Interviewer: The target is a gene transfer agent family protein from Hyphomicrobiales, with this sequence: MRGVSLTWAGGHHRFVLDIDQLRALQQYCDAGPNWVLHRLTNGQWLVDDVVQPIRLGLEGGGLAAEEAEKLVRLHVKTPLAPFVLPARVIVAAAVYGGDDDTDDAPGEQTAPKADGADFQEGK

The starting minibinder is: SEESKEKKRKMIAEVQLIIYEVELFMRASPLMSEPAKIAQKRSIKEAINEIAKRYGFKDAEELIKYAEVVFDDGGDSDDTVEAFKAMRKIVEAQ

Modelled complex:
Amino acid sequence: MRGVSLTWAGGHHRFVLDIDQLRALQQYCDAGPNWVLHRLTNGQWLVDDVVQPIRLGLEGGGLAAEEAEKLVRLHVKTPLAPFVLPARVIVAAAVYGGDDDTDDAPGEQTAPKADGADFQEGK
Amino acid sequence: SEESKEKKRKMIAEVQLIIYEVELFMRASPLMSEPAKIAQKRSIKEAINEIAKRYGFKDAEELIKYAEVVFDDGGDSDDTVEAFKAMRKIVEAQ
């Protein structure tokens, strides 16, 4: 499960860009994920280079598409600059391999069951 | 005030993101070309400086010291300690 768990303006969520999400990202950005990462890294990003990694990452991380879109609509606003960093991290995790964070999906209730067998990043 | 609490929450989240980006970079760097590593280090340095300016830190070093206090609470050999070392090298580089 290749992704990243981040705290951002919309809360604490798991972000995963699997192949389906990467294909969608490629369509929205009219560029492959590695080029999207390049643009994010070099200050040449398009609006969708910032917005779509967050939205599609939330979907890949387990949120329904409608919920992910609501979070983005509510929290991702101008100025966009503060959202470049989370977008860059989400895309970089998909391109180079993210952390194996296996617990903390928001749908698991309040208390994570992480004190059992697996854990690495409790927070 | 409520504005102050919200601003602090945003600051902490951005600092955590930088720490994680550095940790990811350290794991990813063996797979990256030299031009990509150079660009990523420059991007990380710029993000640290921008966050420092945005939240009223004197410079990047002051931000890193703050982060060490807030996010290093007895960790041992974890990636966070190495991330702070890398952050210092990145901000001190030309």

Designer: All structures and binding effects discussed here are computed, not measured.

Interviewer: What happens with leucine in place of the binder's Ala28, in helix 1, and histidine in place of Gln40, in helix 2?

Designer: This mutant scores far below the starting design, which remains our reference. Ala28 rests against target Tyr96, and Gln40 hydrogen-bonds to target Thr41. The mutant cannot be placed reliably, so neither mutation can be singled out.

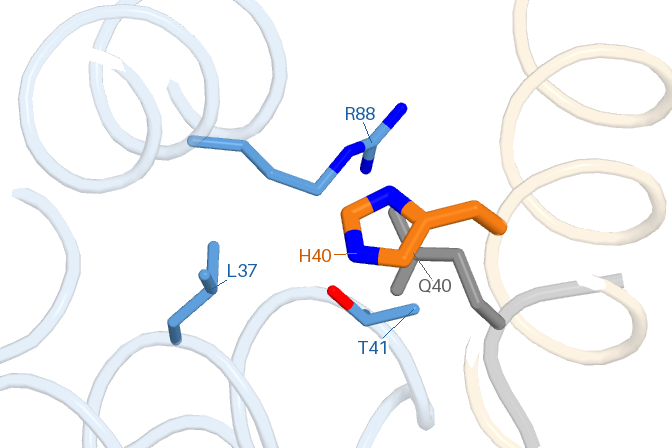
Histidine in place of Gln40, with the old side chain gray, the new one orange, and target Leu37, Thr41 and Arg88 blue. The close-ups each come from a single predicted structure, whose polar contacts are dashed; the description keeps to bonds found in a majority of the models.

Interviewer: And tyrosine in place of Arg27, in helix 1, with leucine in place of Arg54, in helix 2?

Designer: The calculation strongly disfavors them. Arg27 only brushes target Gly98 and Asp99, and Arg54 grazes target Pro82. Such light contacts don't explain why the mutant has no dependable binding mode.

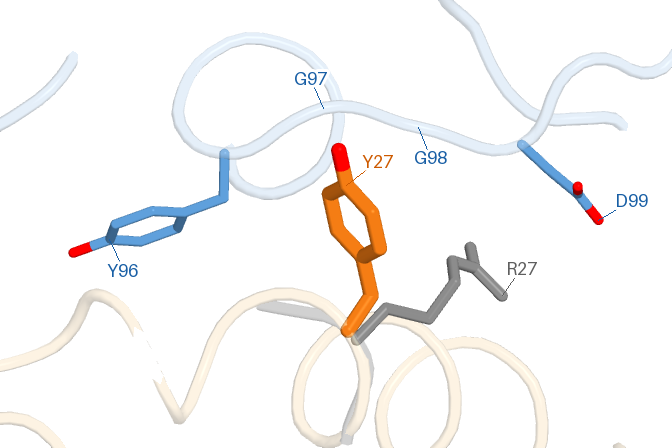
Tyrosine in place of Arg27, overlaid on the reference pose near target Tyr96 to Asp99.

Interviewer: What about lysine in place of Leu31, in helix 1, and leucine in place of Gln40?

Designer: They are predicted to be tolerated, scoring about level with the reference, and are not kept. Lysine trades leucine's packing against target Tyr96 for a hydrogen bond to its backbone. Leu40 makes the opposite trade, losing the hydrogen bond but lying against target Thr41 and Arg88.

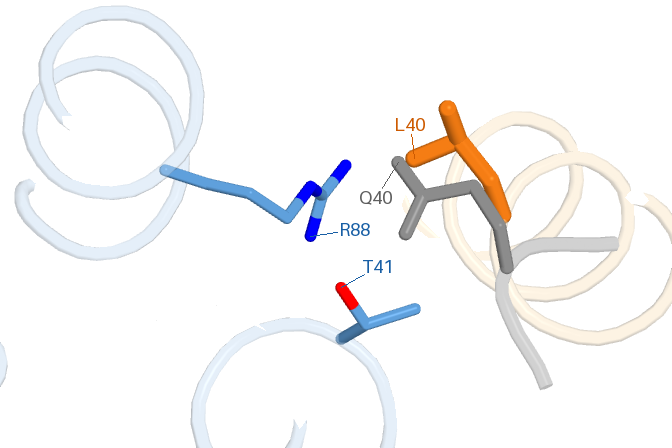
Leucine in place of Gln40, beside target Thr41 and Arg88.

Interviewer: Suppose helix 1 has arginine in place of both Ala13 and Glu14.

Designer: That is predicted to destabilize the complex severely, leaving no trustworthy arrangement. Ala13 sits against target Thr7, while Glu14 skims target Pro82 and Leu85. Arginine may be too long where alanine fits, or the charge reversal may be responsible.

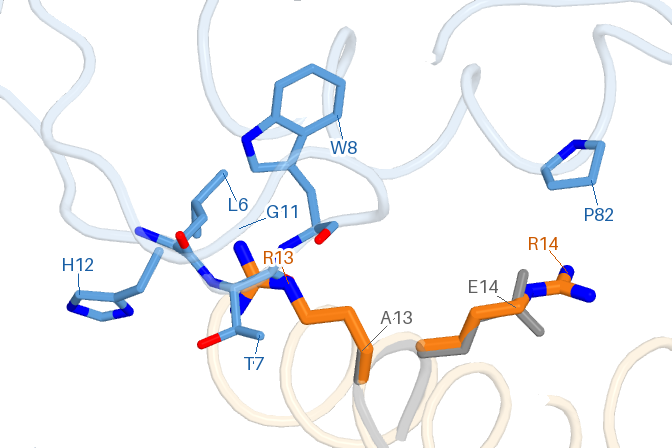
Arginine in place of Ala13 and Glu14, overlaid on the reference pose near target Thr7, Trp8 and Pro82.

Interviewer: How about phenylalanine in place of Leu24, in helix 1, and methionine in place of Arg54?

Designer: Binding is predicted to weaken greatly. Phenylalanine keeps leucine's contacts with target Ala92 and Ala93 and adds Val89, while Met54 makes no lasting contact. The binder shifts, perhaps to accommodate the ring, so added hydrophobic contact need not mean a better fit.

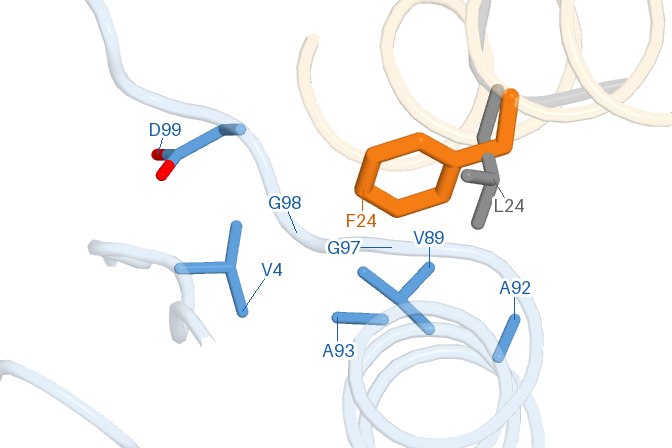
Phenylalanine in place of Leu24 near target Val89, Ala92 and Ala93, with the old binder overlaid on the new pose.

Interviewer: In helix 2, what of tyrosine in place of Ile44 and glutamate in place of Ala47?

Designer: The pair is predicted to be very damaging. Both original residues just reach target Arg88. Glu47 forms a salt bridge with it, while Tyr44 only grazes it and target Tyr96. The binder moves and gains contacts elsewhere, but its Leu17 leaves target Leu6 and its Ser43 loses a hydrogen bond to target Arg88. Those losses may outweigh the gains.

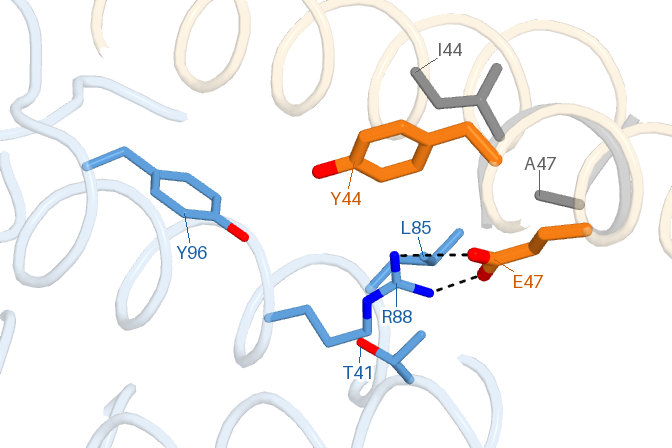
Tyrosine in place of Ile44 and glutamate in place of Ala47 near target Arg88 and Tyr96, with the old binder overlaid on the new pose.

Interviewer: And arginine in place of both Glu14 and Glu21, in helix 1?

Designer: This scores far below the reference, with no reliable placement. Glu21 lies against target Leu85 and Val89 and forms a salt bridge with target Arg88. Arginine would put like charges together, a plausible cause, although position 14 changes too.

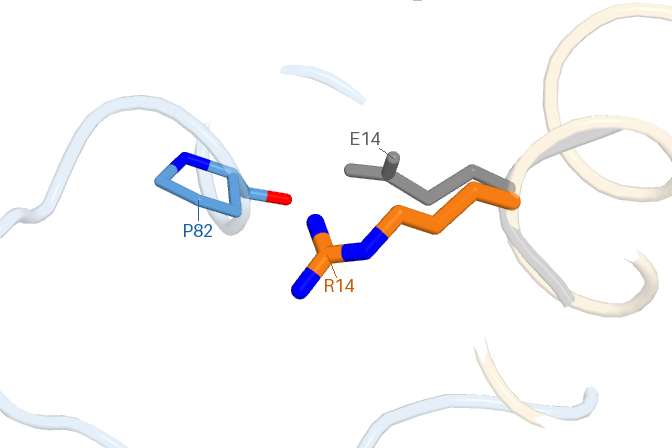
Arginine in place of Glu14, overlaid on the reference pose near target Pro82.

Interviewer: What if tyrosine in place of Arg27 comes with threonine in place of Ala39, in helix 2?

Designer: It is heavily disfavored by the calculation, and the binding mode becomes uncertain. Ala39 lightly touches target Thr41 and Asn42. Both Tyr27 mutants fare badly, hinting that positive charge near target Asp99 helps, but neither isolates that mutation.

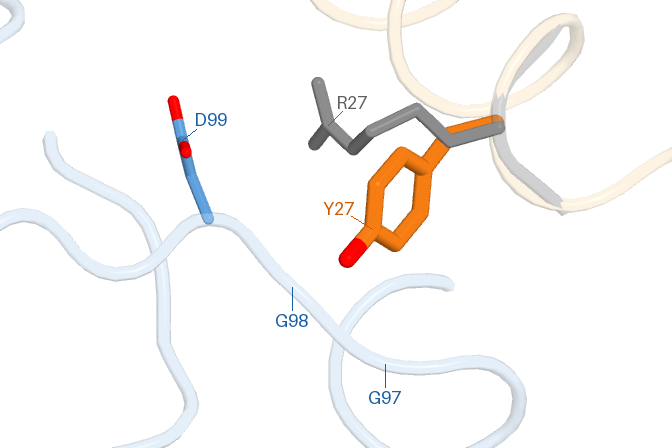
Tyrosine in place of Arg27, overlaid on the reference pose near target Gly97, Gly98 and Asp99.

Interviewer: Consider glutamine in place of Leu17, in helix 1, and arginine in place of Ala39.

Designer: They are predicted to weaken binding sharply, and no convincing complex emerges. Leu17 nestles among target Leu6, Leu85 and Pro86. A polar amide probably suits that hydrophobic patch poorly, though the bulk of Arg39 could also contribute.

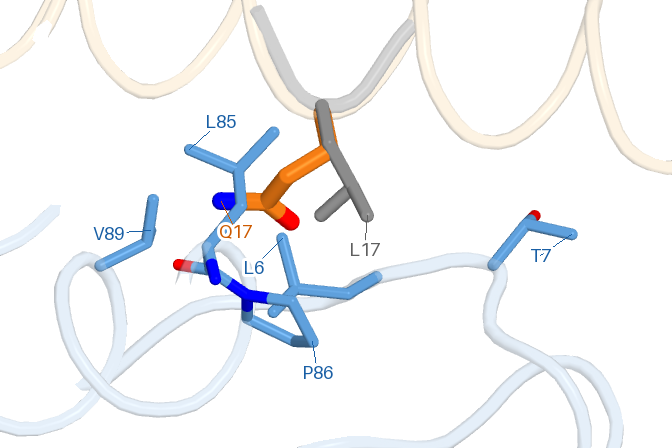
Glutamine in place of Leu17, overlaid on the reference pose near target Leu6, Leu85 and Pro86.

Interviewer: What about valine in place of Glu14, with arginine in place of Ser43, in helix 2?

Designer: This mutant is predicted to destabilize the complex greatly, and its placement is unresolved. Ser43 sits against target Thr41, hydrogen-bonding to its backbone and to target Arg88. Arginine could crowd that spot and repel Arg88; valine's share is unknown.

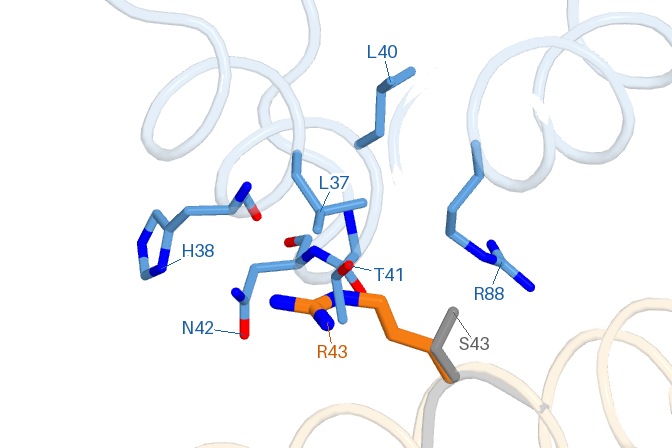
Arginine in place of Ser43, overlaid on the reference pose near target Thr41, Asn42 and Arg88.

Interviewer: And arginine in place of Ala28?

Designer: It is predicted to strengthen binding, and this mutant becomes the reference. Arginine keeps alanine's contact with target Tyr96, extends to Gly97, and hydrogen-bonds to the backbones of Gly97 and Gly98. A long hydrogen-bond donor seems to suit this loop, where glycines leave the backbone accessible. The gain comes despite a shift that breaks the bond from binder Gln40 to target Thr41.

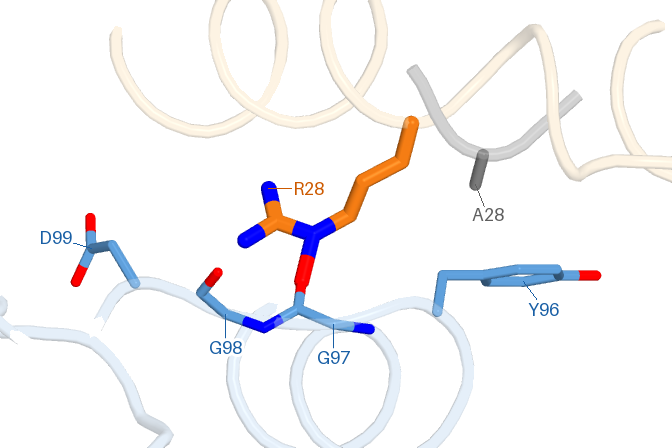
Arginine in place of Ala28, beside target Tyr96, Gly97 and Gly98.

Interviewer: In helix 1, how do histidine in place of Glu23 and glutamate in place of Arg27 fare?

Designer: They score far below the new reference. There, Glu23 contacts target Pro106, and Arg27 skims target Asp99 and Asp103. The binder shifts, and neither replacement holds a contact. Glutamate at 27 may be repelled by those aspartates.

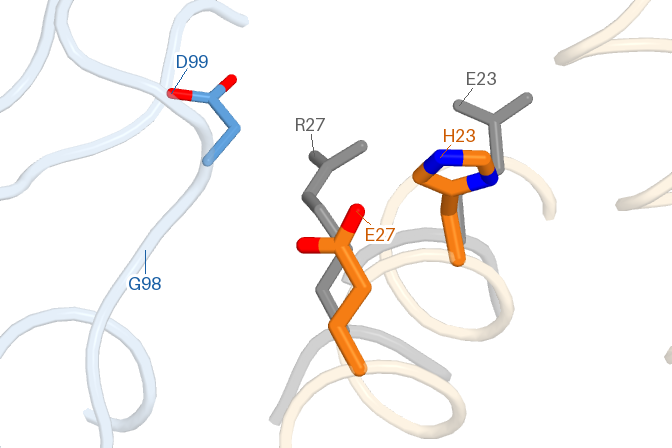
Histidine in place of Glu23 and glutamate in place of Arg27 near target Gly98 and Asp99, with the old binder overlaid on the new pose.

Interviewer: In the same helix, what about glutamate in place of Ser4 and lysine in place of Tyr20?

Designer: The calculation favors this mutant, so both mutations join the reference. Tyr20 lies against target Val4 and Leu6. Lysine keeps the Val4 contact, hydrogen-bonds to the backbone of target Ser5 and forms a salt bridge with target Asp99, which binder Leu24 also meets as the pose shifts. Position 4 has no lasting contact either way, so lysine is the likelier contributor, though it is not isolated.

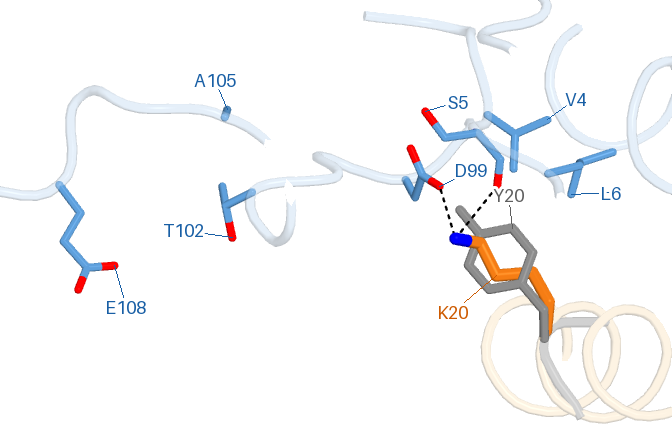
Lysine in place of Tyr20, near target Val4, Ser5, Leu6 and Asp99.

Interviewer: And tyrosine in place of Ala39, with aspartate in place of Ser43?

Designer: They are predicted to be highly damaging, with no credible docking arrangement. Ala39 grazes target Thr41 and Asn42, and Ser43 touches target Thr41 and bonds to Arg88. Aspartate might seem a natural partner for that arginine, but there may be too little room for its carboxylate or for tyrosine's ring.

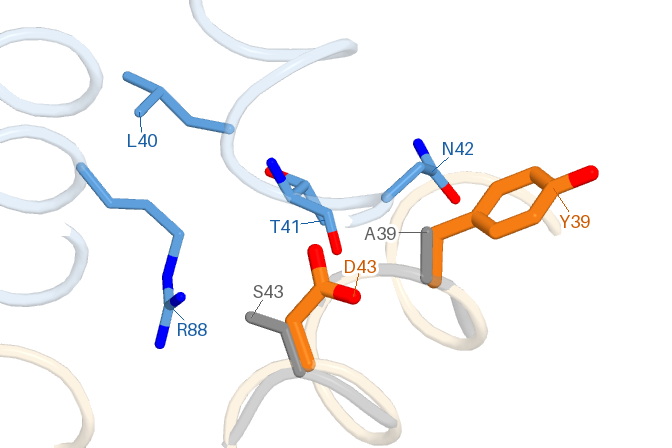
Tyrosine in place of Ala39 and aspartate in place of Ser43, overlaid on the reference pose near target Thr41, Asn42 and Arg88.

Interviewer: What of phenylalanine in place of Gln16, in helix 1, and glutamine in place of Arg54?

Designer: Predicted binding is much weaker. Where Gln16 only brushes target Thr7, phenylalanine presses against both Leu6 and Thr7. Gln54 loses the light touch on target Pro82, and the binder shifts. These contacts don't clearly explain the drop, though every mutant lacking Arg54 fares badly.

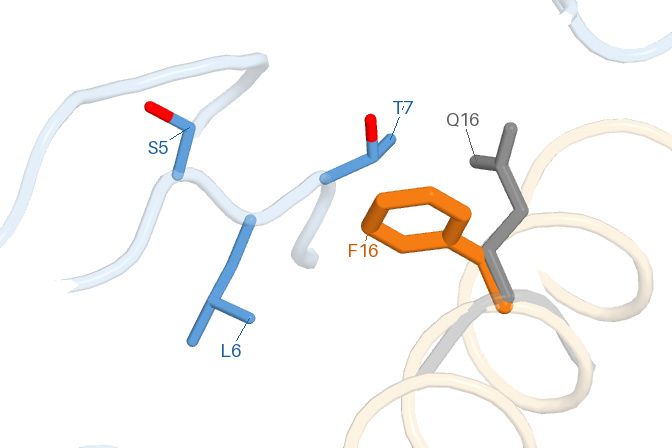
Phenylalanine in place of Gln16 near target Leu6 and Thr7, with the old binder overlaid on the new pose.

Interviewer: How about lysine in place of Glu23 and alanine in place of Ser43?

Designer: The pair is predicted to be advantageous and is kept. Glu23 has no persistent contact in the current reference, whereas lysine hydrogen-bonds to target Thr110. Alanine stays against target Thr41 but gives up the bond to target Arg88. Small size may therefore matter more at 43 than the hydroxyl, although the two mutations' effects cannot be separated.

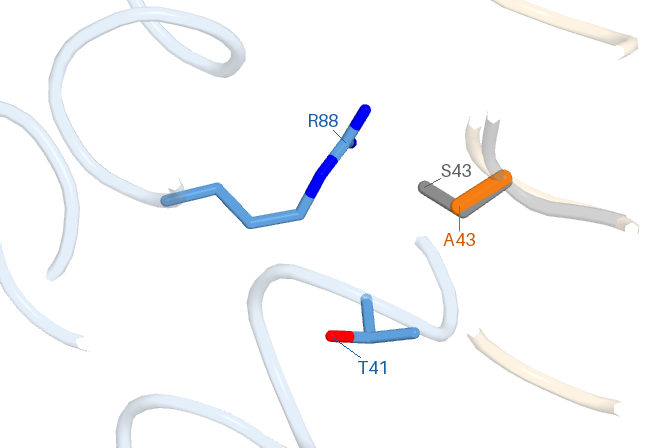
Alanine in place of Ser43 near target Thr41 and Arg88, with the old binder overlaid on the new pose.

Interviewer: Which design comes out best overall?

Designer: That one, carrying Glu4, Lys20, Lys23, Arg28 and Ala43. It scores far above the start, with a confidently predicted interface. Its sequence is: SEEEKEKKRKMIAEVQLIIKEVKLFMRRSPLMSEPAKIAQKRAIKEAINEIAKRYGFKDAEELIKYAEVVFDDGGDSDDTVEAFKAMRKIVEAQ

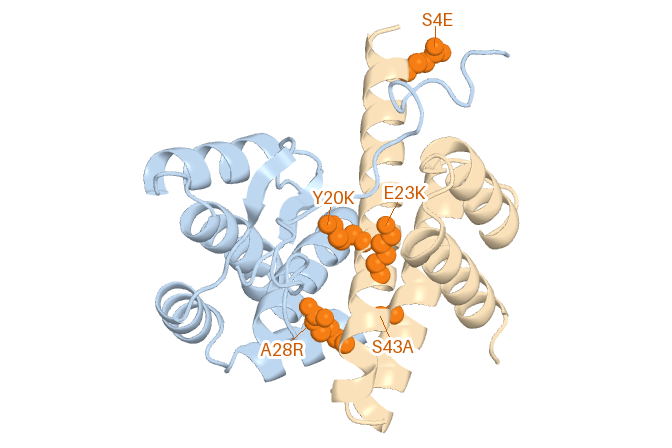
The final complex, with the target pale blue, the binder pale orange and the side chains that differ from the start as orange spheres.

Interviewer: So what does this target want from a binder?

Designer: The predictions favor an interface carried mainly by helix 1. Hydrophobic Leu17 and Ile18 cover the patch around target Leu85, small Ala13 meets target Thr7 and Trp8, and acidic Glu21 pairs with target Arg88.

Along the target's stretch from Tyr96 to Thr110, they favor long, positive hydrogen-bond donors: binder Lys20, Lys23, Arg27 and Arg28. On helix 2, they favor a small residue at 43 against target Thr41, and perhaps Arg54 against target Pro82. In the final model, helix 3 adds nonpolar contacts, from Val70 and Phe71 around target Pro112 and from Tyr66 to target Phe119.

The cautions are less certain because they come from paired mutations. The predictions argue against bulky residues at binder positions 13, 39 and 43, aromatic rings at 16, 24 and 27, a polar residue at 17, and charge reversal at 14, 21 or 27.